# Fitting a nanobody to BcsD

How does a binder cover nonpolar side chains when acidic groups and exposed backbone lie right beside them? Burying the former is generally favorable, but polar groups stripped of water need new partners. This site on the Algiphilus cellulose biosynthesis protein BcsD poses that problem to a nanobody.

Target sequence: MNDATLKYLEGLPRDAAAASTLRALCGVLRDFGDSEQLRSLAYEAGRKLAEERPLGECADLAAFAEAADRSFRESGWGTLRAEADSEAVDFWHGAPPLAAWFGADHGEWCCGLFEGVLAEWLRQMGAGEMLAVRHVSEDGATDEVAVTLRYRFAHRTKLRVAQGSRA

Starting nanobody: QVQLQESGGGLVQAGGSLRLSCAASGTTIWLYTAGWYRQAPGKEREFVATINIDGSTNYADSVKGRFTISRDNAKNTVYLQMNSLKPEDTAVYYCAVRFGERSTRLYWGQGTQVTVSS

Structure prediction before any mutation:
């Protein structure tokens, strides 16, 4: 580890100020929308972030996961890995910044942000409208300070549909 | 590492049917656009059929209505059902896959011989 890297890490006060600003704005937004509306807003924000950060051509799932993980790490979004089976791909999101950005009590809606990021990257590689990405919560789980979150990519009929608008 | 194993080829009389299988290992096939290609002796390899990750299909004009491509995700296998076979369908049939719909990297099987006798 070199001194330039240490100085970069020591400079992170600007990231903390951005995080506290985002947290304040999101706190106000929660007063004007229900959780379904907030999740949709977060999802669309996530899609726009991914549009700005294309992954490029990927030859297989391993290349996709590596490119996505690299983009996550470079953007301060934590880490990402993927596992697939015959019905789904599970994306494991380590060290998510959600509590820092949205507050410790943010609730489920903020998972929409990275659902949107992943959905857009998967769309870019050719996923059709019948496929979707959803955060998978455990029974009674909230992700207030979760170390790892799971997002499932599968056919829409194989995902649990959260209560909410389908407009 | 993507590995593809074709099977189901053989000798069949004109008008008959065969079902080719392409079993994938080292990957999850539903994430790939999968296809069948064929090569007759002395000819270039030609497109036969594809199935996309969303399940939509495309066929060469010479096989439309006779051949059907399908996928069984639980068995990690792609199929080509070939009906009303003609001597001109005689070829080595190859399975190929690409990740999603945009990758230029194709992974090929070793091929299976189909011979249609008159």
């Amino acid at each position: 580890m070199n001194d330039a890297t240490l100085k970069y890490l020591e400079g992170l006060p600007r990231d903390a100020a951005a995080a506290s600003t985002l947290r304040a704005l999101c706190g106000v937004l929660r007063d004007f929308g229900d959780s379904e509306q907030l999740r949709s807003l977060a999802y669309e924000a996530g899609r726009k972030l991914a549009e700005e950060r294309p992954l490029g051509e990927c030859a297989d799932l391993a290349a996709f996961a590596e490119a996505a993980d690299r983009s996550f790490r470079e953007s301060g979004w934590g880490t990402l890995r993927a596992e697939a089976d015959s019905e789904a791909v599970d994306f494991w999101h380590g060290a998510p910044p959600l509590a820092a950005w949205f507050g410790a009590d943010h609730g489920e809606w903020c998972c929409g942000l990275f659902e949107g990021v992943l959905a857009e990257w998967l769309r870019q590689m050719g996923a059709g409208e019948m496929l979707a990405v959803r955060h998978v919560s455990e029974d009674g789980a909230t992700d207030e300070v979760a170390v790892t979150l799971r997002y499932r990519f599968a056919h829409r009929t194989k995902l649990r549909v959260a209560q909410g608008s389908r407009a | 590492q993507v590995q593809l194993q074709e099977s189901g080829g053989g000798l069949v009389q004109a008008g008959g049917s065969l079902r080719l299988s392409c079993a994938a290992s080292g990957t999850t096939i539903w994430l790939y656009t999968a296809g069948w290609y064929r090569q007759a002796p002395g000819k270039e390899r030609e497109f036969v059929a594809t199935i996309n990750i969303d399940g939509s299909t495309n066929y060469a004009d010479s096989v439309k209505g006779r051949f059907t491509i399908s996928r069984d995700n639980a068995k990690n296998t792609v199929y080509l059902q070939m009906n009303s076979l003609k001597p001109e369908d005689t070829a080595v049939y190859y399975c190929a896959v690409r990740f999603g719909e945009r990758s230029t990297r194709l992974y090929w099987g070793q091929g299976t011989q189909v011979t249609v006798s008159s």

All structures and binding effects described here come from computation, not measurement. Residues are numbered sequentially along each chain, not by an antibody scheme, and CDR1 to CDR3 are the nanobody's binding loops. Each round makes one replacement in the parent, the best design so far.

## CDR2 and CDR1 at the edges of the site

Round 1. Is binding lost with I53Y?

Prediction: Yes, binding declines, and the parent stays. In CDR2, Ile53 rests against the target's Ala127 and Leu131. Tyrosine keeps those contacts and hydrogen-bonds to the target backbone at Gly126 and Ala127, while binder Arg102 stops packing against target Met125. The contacts do not clearly explain the decline, but they show that added hydrogen bonds guarantee nothing.

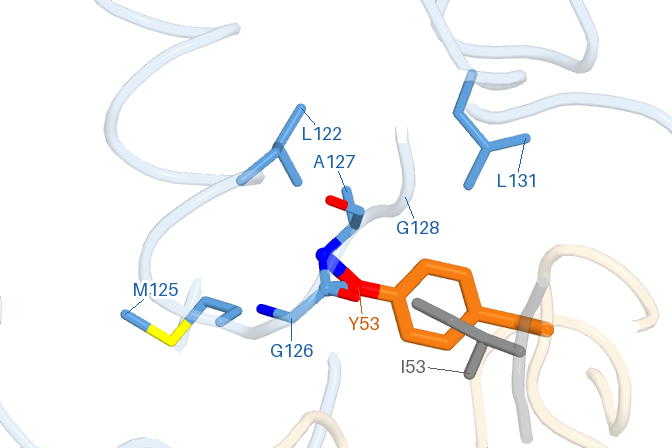
I53Y, with the old side chain in gray, the new one in orange, and target residues including Gly126, Ala127 and Leu131 in blue. In every panel, a dashed line is a polar contact in that particular model; only those that persist from model to model count as bonds in the text.

Round 2. Is binding preserved, improved or reduced following Y32F?

Prediction: Improved, and this variant becomes the parent. Tyr32 in CDR1 only grazes target Ala59 and Asp60, whereas phenylalanine settles against Asp60. Removing the hydroxyl may let the ring sit more comfortably. Binder Arg102 again loses its packing with target Met125, so that loss alone is unlikely to explain round 1.

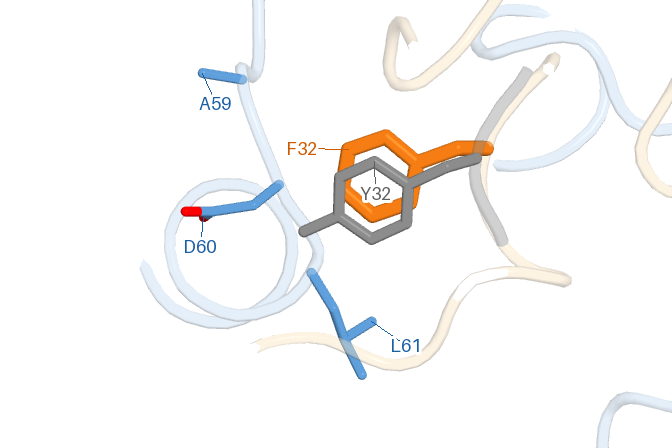
Y32F beside target Ala59, Asp60 and Leu61.

## The nonpolar surface around target Leu61 and Phe153

Round 3. Does the G100L variant gain or lose affinity compared with the parent?

Prediction: It gains affinity and is carried forward. Gly100 in CDR3 hardly reaches target Met125, but leucine lies against Met125, Gly126 and Phe153. Elsewhere, binder Thr28 meets target Asp85, binder Leu31 reaches target Phe153, and binder Arg102 forms a backbone hydrogen bond with target Met125. CDR2 gives up some packing through Ile53 and Asp54. Filling nonpolar space that glycine leaves empty plausibly outweighs that cost.

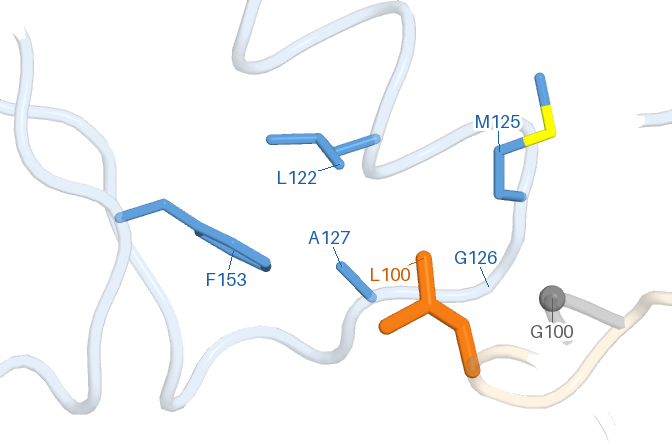
G100L with target Leu122, Met125, Gly126, Ala127 and Phe153.

Round 4. Can you tell whether L100F damages the interface?

Prediction: No, binding likely holds, though without a gain the parent keeps Leu100. The ring retains target Met125 and Phe153 and trades Gly126 for Leu122 and Ala127. Binder Asn73 gains a hydrogen bond to the backbone of target Ser86, while binder Thr28, Leu31 and Tyr107 lose contacts. Either hydrophobic side chain seems to fill this space adequately.

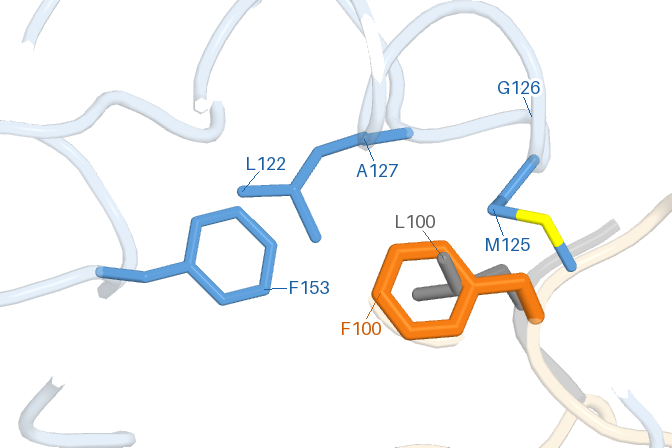
L100F among target Leu122, Met125, Ala127 and Phe153.

Round 5. Is L31K harmful or helpful?

Prediction: Very harmful, apparently, so Leu31 stays. This CDR1 leucine nestles against the target's Leu61, Val89 and Phe153. With lysine, the modelled complex has no reliable arrangement, so its contacts cannot be read. A reasonable inference is that a charged amino group is costly to bury among these nonpolar side chains.

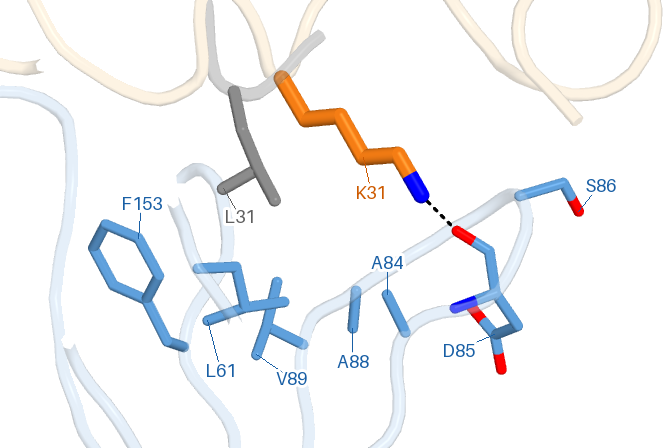
L31K with target residues including Leu61, Val89 and Phe153.

Round 6. Is binding lost with F99L?

Prediction: Yes, binding declines sharply, and the parent keeps Phe99. This CDR3 ring spans target Cys58, Ala59, Asp60, Leu61 and Phe64. The leucine variant cannot be placed on the target with confidence, which leaves the cause uncertain. Since leucine is also hydrophobic, the ring's size and flat shape may be what matters.

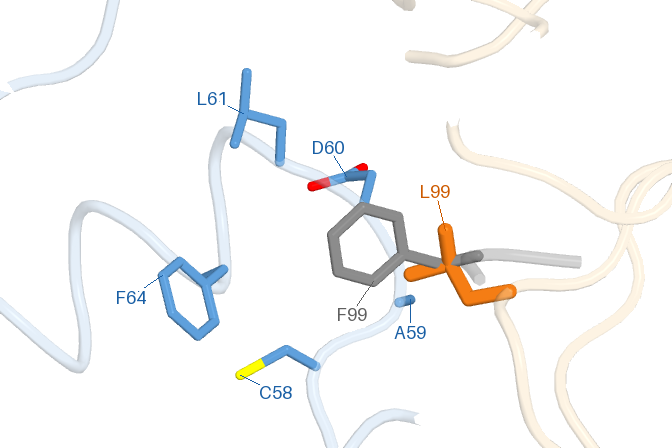
F99L, laid onto the parent's pose, with target Cys58, Ala59, Asp60, Leu61 and Phe64.

## The polar side chains of CDR3

Round 7. Does R105K preserve, improve or reduce binding?

Prediction: Binding is preserved, and the parent is unchanged. Arginine and lysine both lean on target Ala59, suggesting that either long, positive side chain serves. The backbone hydrogen bond between binder Glu101 and target Met125 disappears without evident cost.

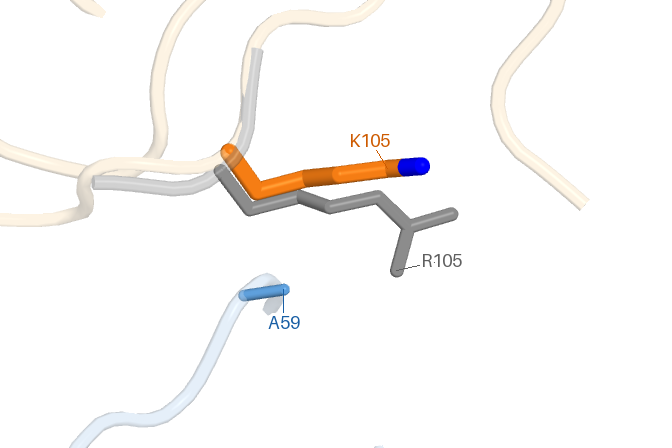
R105K next to target Ala59.

Round 8. Does the Y107F variant gain or lose affinity?

Prediction: Neither; affinity is conserved, and Tyr107 remains in the parent. Tyrosine touches target Ala59 and hydrogen-bonds to target Asp60, while phenylalanine keeps only the Ala59 contact. The hydrogen bond therefore seems to add little, perhaps because water can satisfy the aspartate equally well.

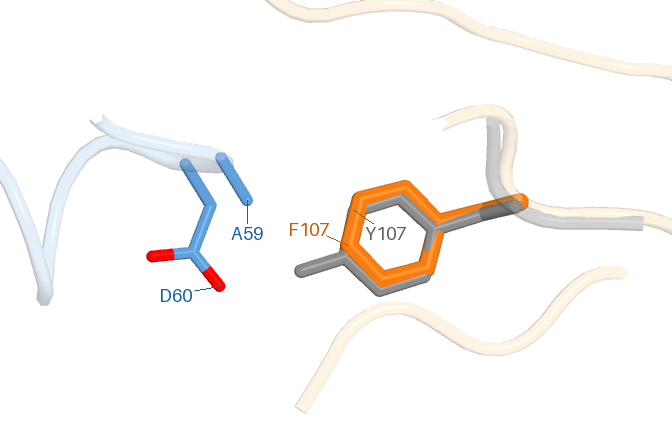
Y107F beside target Ala59 and Asp60.

Round 9. Would you expect E101S to damage the interface?

Prediction: No, binding likely holds at about the same level, and the parent keeps Glu101. Both residues form a backbone-to-backbone hydrogen bond with target Met125. Serine exchanges glutamate's packing against target Gly126 for a hydrogen bond to that residue's backbone. Neither glutamate's length nor its charge appears necessary.

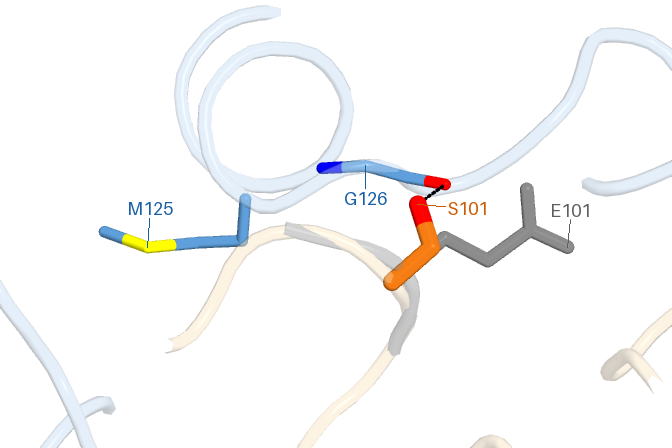
E101S alongside target Met125 and Gly126.

## Facing target Val89 and the helix at Met125

Round 10. Does L31N help or harm?

Prediction: It apparently does great harm and is not kept. Where binder Leu31 contacts target Leu61, Val89 and Phe153, asparagine only brushes Val89. CDR3 contacts also shift, with gains at Leu100 and Arg102, losses at Phe99 and Glu101, and an exchanged hydrogen bond at Thr104. Asparagine is uncharged and near leucine in size, so the problem here seems to extend beyond lysine's charge to the loss of nonpolar packing.

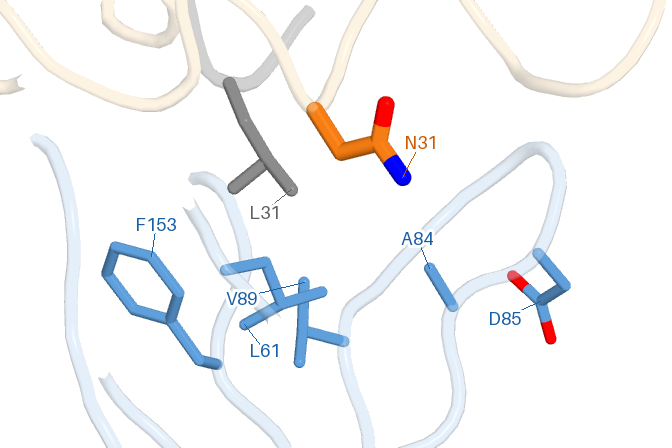
L31N with target Leu61, Ala84, Asp85, Val89 and Phe153.

Round 11. Is binding preserved, improved or reduced after R102K?

Prediction: Preserved, with no change of parent. Like binder Arg102, lysine lies against target Met125 and Gly126 and bonds backbone to backbone with Met125. Its positive charge comes near that of target Arg123, and binder Thr28 loses contact with target Asp85, but the net effect is negligible.

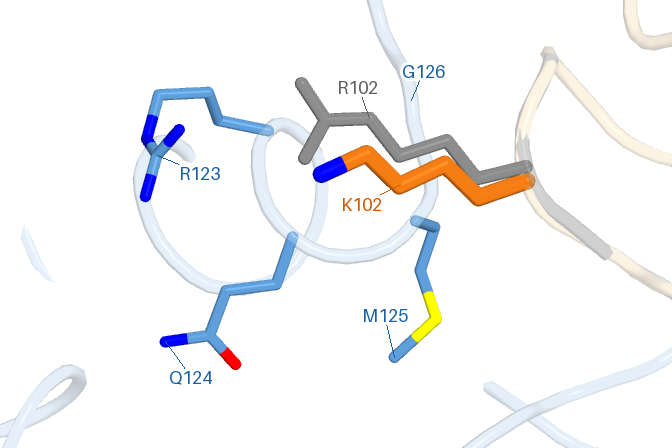
R102K near target Arg123, Gln124, Met125 and Gly126.

Round 12. Compared with the parent, does R102N gain or lose affinity?

Prediction: Neither; affinity is conserved, so binder Arg102 stays. Asparagine maintains the same packing and backbone bond, and adds a hydrogen bond to the backbone of target Gln124. With arginine, lysine and asparagine faring alike, this position probably contributes more through its main chain than through its charge.

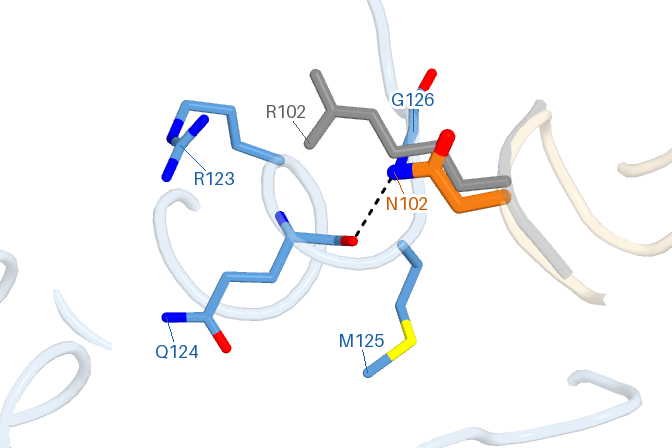
R102N with the target stretch from Arg123 to Gly126.

## The loops along the target's strands

Round 13. Can you tell whether I53F damages the interface?

Prediction: Yes, binding likely suffers, and the parent retains Ile53. Isoleucine now contacts just target Leu131, whereas phenylalanine also covers Gly126, Ala127 and Gly128. That wider contact does not account for a decline. Since tyrosine also fares worse, the trouble may be aromatic bulk against this target loop, with or without a hydroxyl.

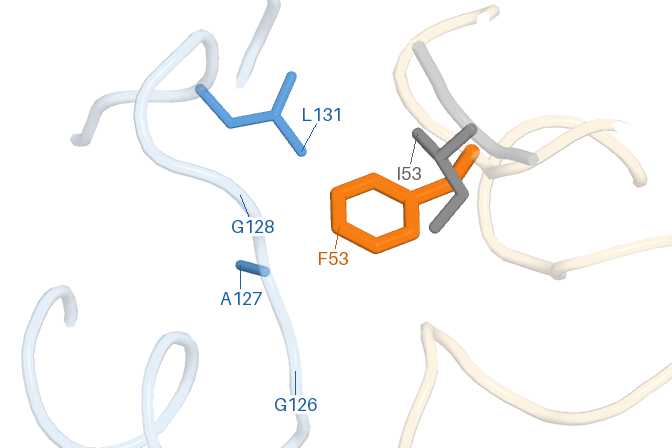
I53F beside target Gly126, Ala127, Gly128 and Leu131.

Round 14. Is T28Y harmful or helpful?

Prediction: Helpful, apparently, and the variant becomes the parent. Thr28 in CDR1 touches only target Asp85. Tyrosine extends across target Ala84, Asp85 and Ser86 and hydrogen-bonds to the Ala84 backbone. A broad ring with a polar tip plausibly suits this stretch of strand, although the replacement does not separate the ring's contribution from the hydroxyl's.

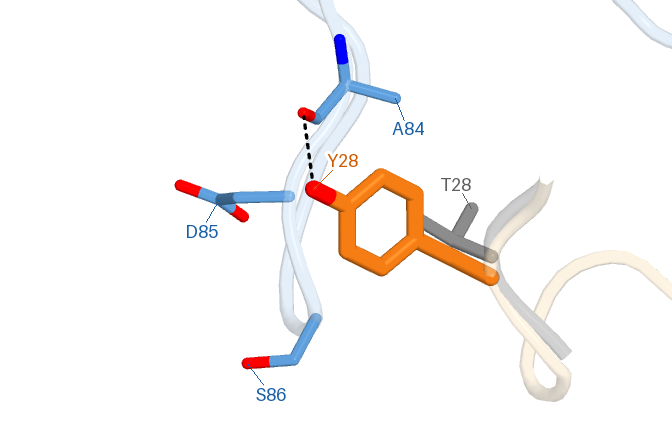
T28Y alongside target Ala84, Asp85 and Ser86.

Round 15. Is binding lost with L31G?

Prediction: Yes, binding falls steeply, and Leu31 stays in the parent. Glycine gives up leucine's packing against target Leu61, Val89 and Phe153 and makes no consistent contact of its own. Binder Trp30 loses its hydrogen bond to the backbone of target Asp85. New contacts from binder Trp30 to target Ala154 and binder Asp54 to target Met130 do not compensate. Glycine adds no polar side chain, so missing hydrophobic packing is the likeliest thread linking it to lysine and asparagine.

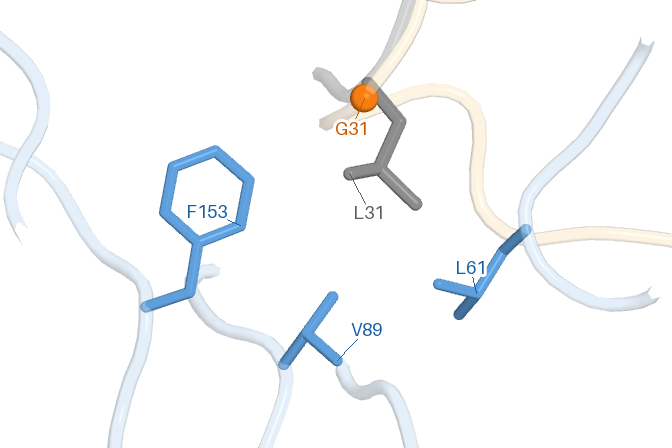
L31G with target Leu61, Val89 and Phe153.

## CDR3 beside target Ala59 and Asp60

Round 16. Is binding preserved, improved or reduced following Y107R?

Prediction: Reduced, so the parent keeps Tyr107. Arginine might seem a natural partner for target Asp60, yet it loses tyrosine's hydrogen bond to that residue and only skims target Ala59. Binder Leu31 also loses contact with target Phe153. Because phenylalanine is tolerated here without the hydrogen bond, lost ring packing is the more likely cause.

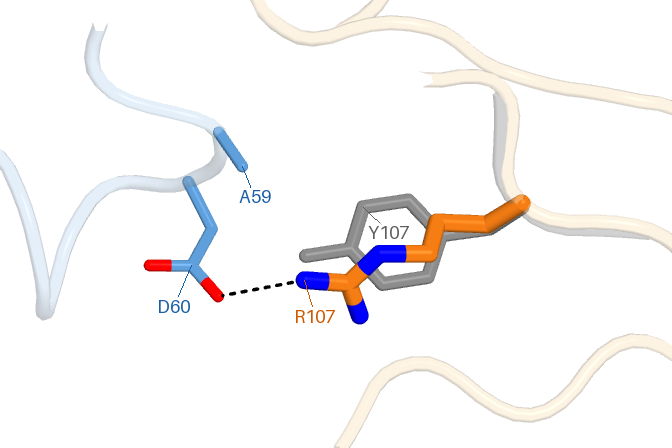
Y107R near target Ala59 and Asp60.

## The interface as a whole

The best design carries T28Y, Y32F and G100L. It is predicted to bind far better than the starting nanobody, and its interface is modelled with confidence.

Final sequence: QVQLQESGGGLVQAGGSLRLSCAASGTYIWLFTAGWYRQAPGKEREFVATINIDGSTNYADSVKGRFTISRDNAKNTVYLQMNSLKPEDTAVYYCAVRFLERSTRLYWGQGTQVTVSS

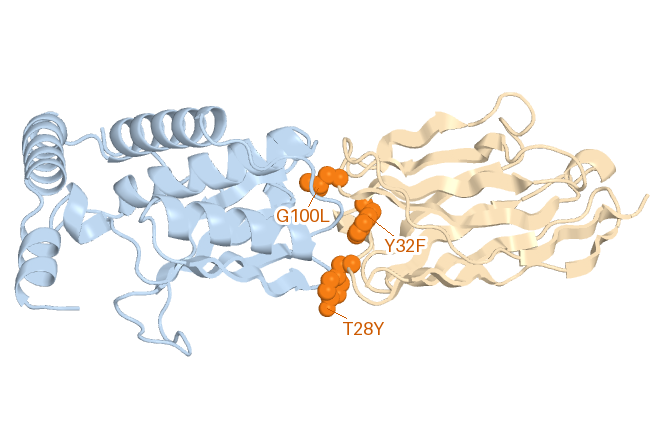
The final complex, with the target in pale blue, the binder in pale orange, and the side chains from T28Y, Y32F and G100L as orange spheres.

The predictions favor a hydrophobic center built from binder Leu31, Phe99 and Leu100. Position 31 prefers leucine against target Leu61, Val89 and Phe153, and position 99 prefers an aromatic ring over target Leu61 and Phe64. At position 100, either leucine or phenylalanine covers target Met125 and Phe153.

Around that center, they favor a binder with tyrosine at 28, phenylalanine at 32, isoleucine at 53 and either tyrosine or phenylalanine at 107. Binder positions 101, 102 and 105 accept the polar alternatives tried. Binder Trp30 lies along target Asp85 to Val89, and binder Ser103 and Thr104 hydrogen-bond to target Glu57, but no replacement tests their importance.

The predictions argue against charged, polar or absent side chains at binder position 31, leucine at 99, aromatic rings at 53 and arginine at 107. On this surface, they favor well-fitted packing more consistently than extra hydrogen bonds.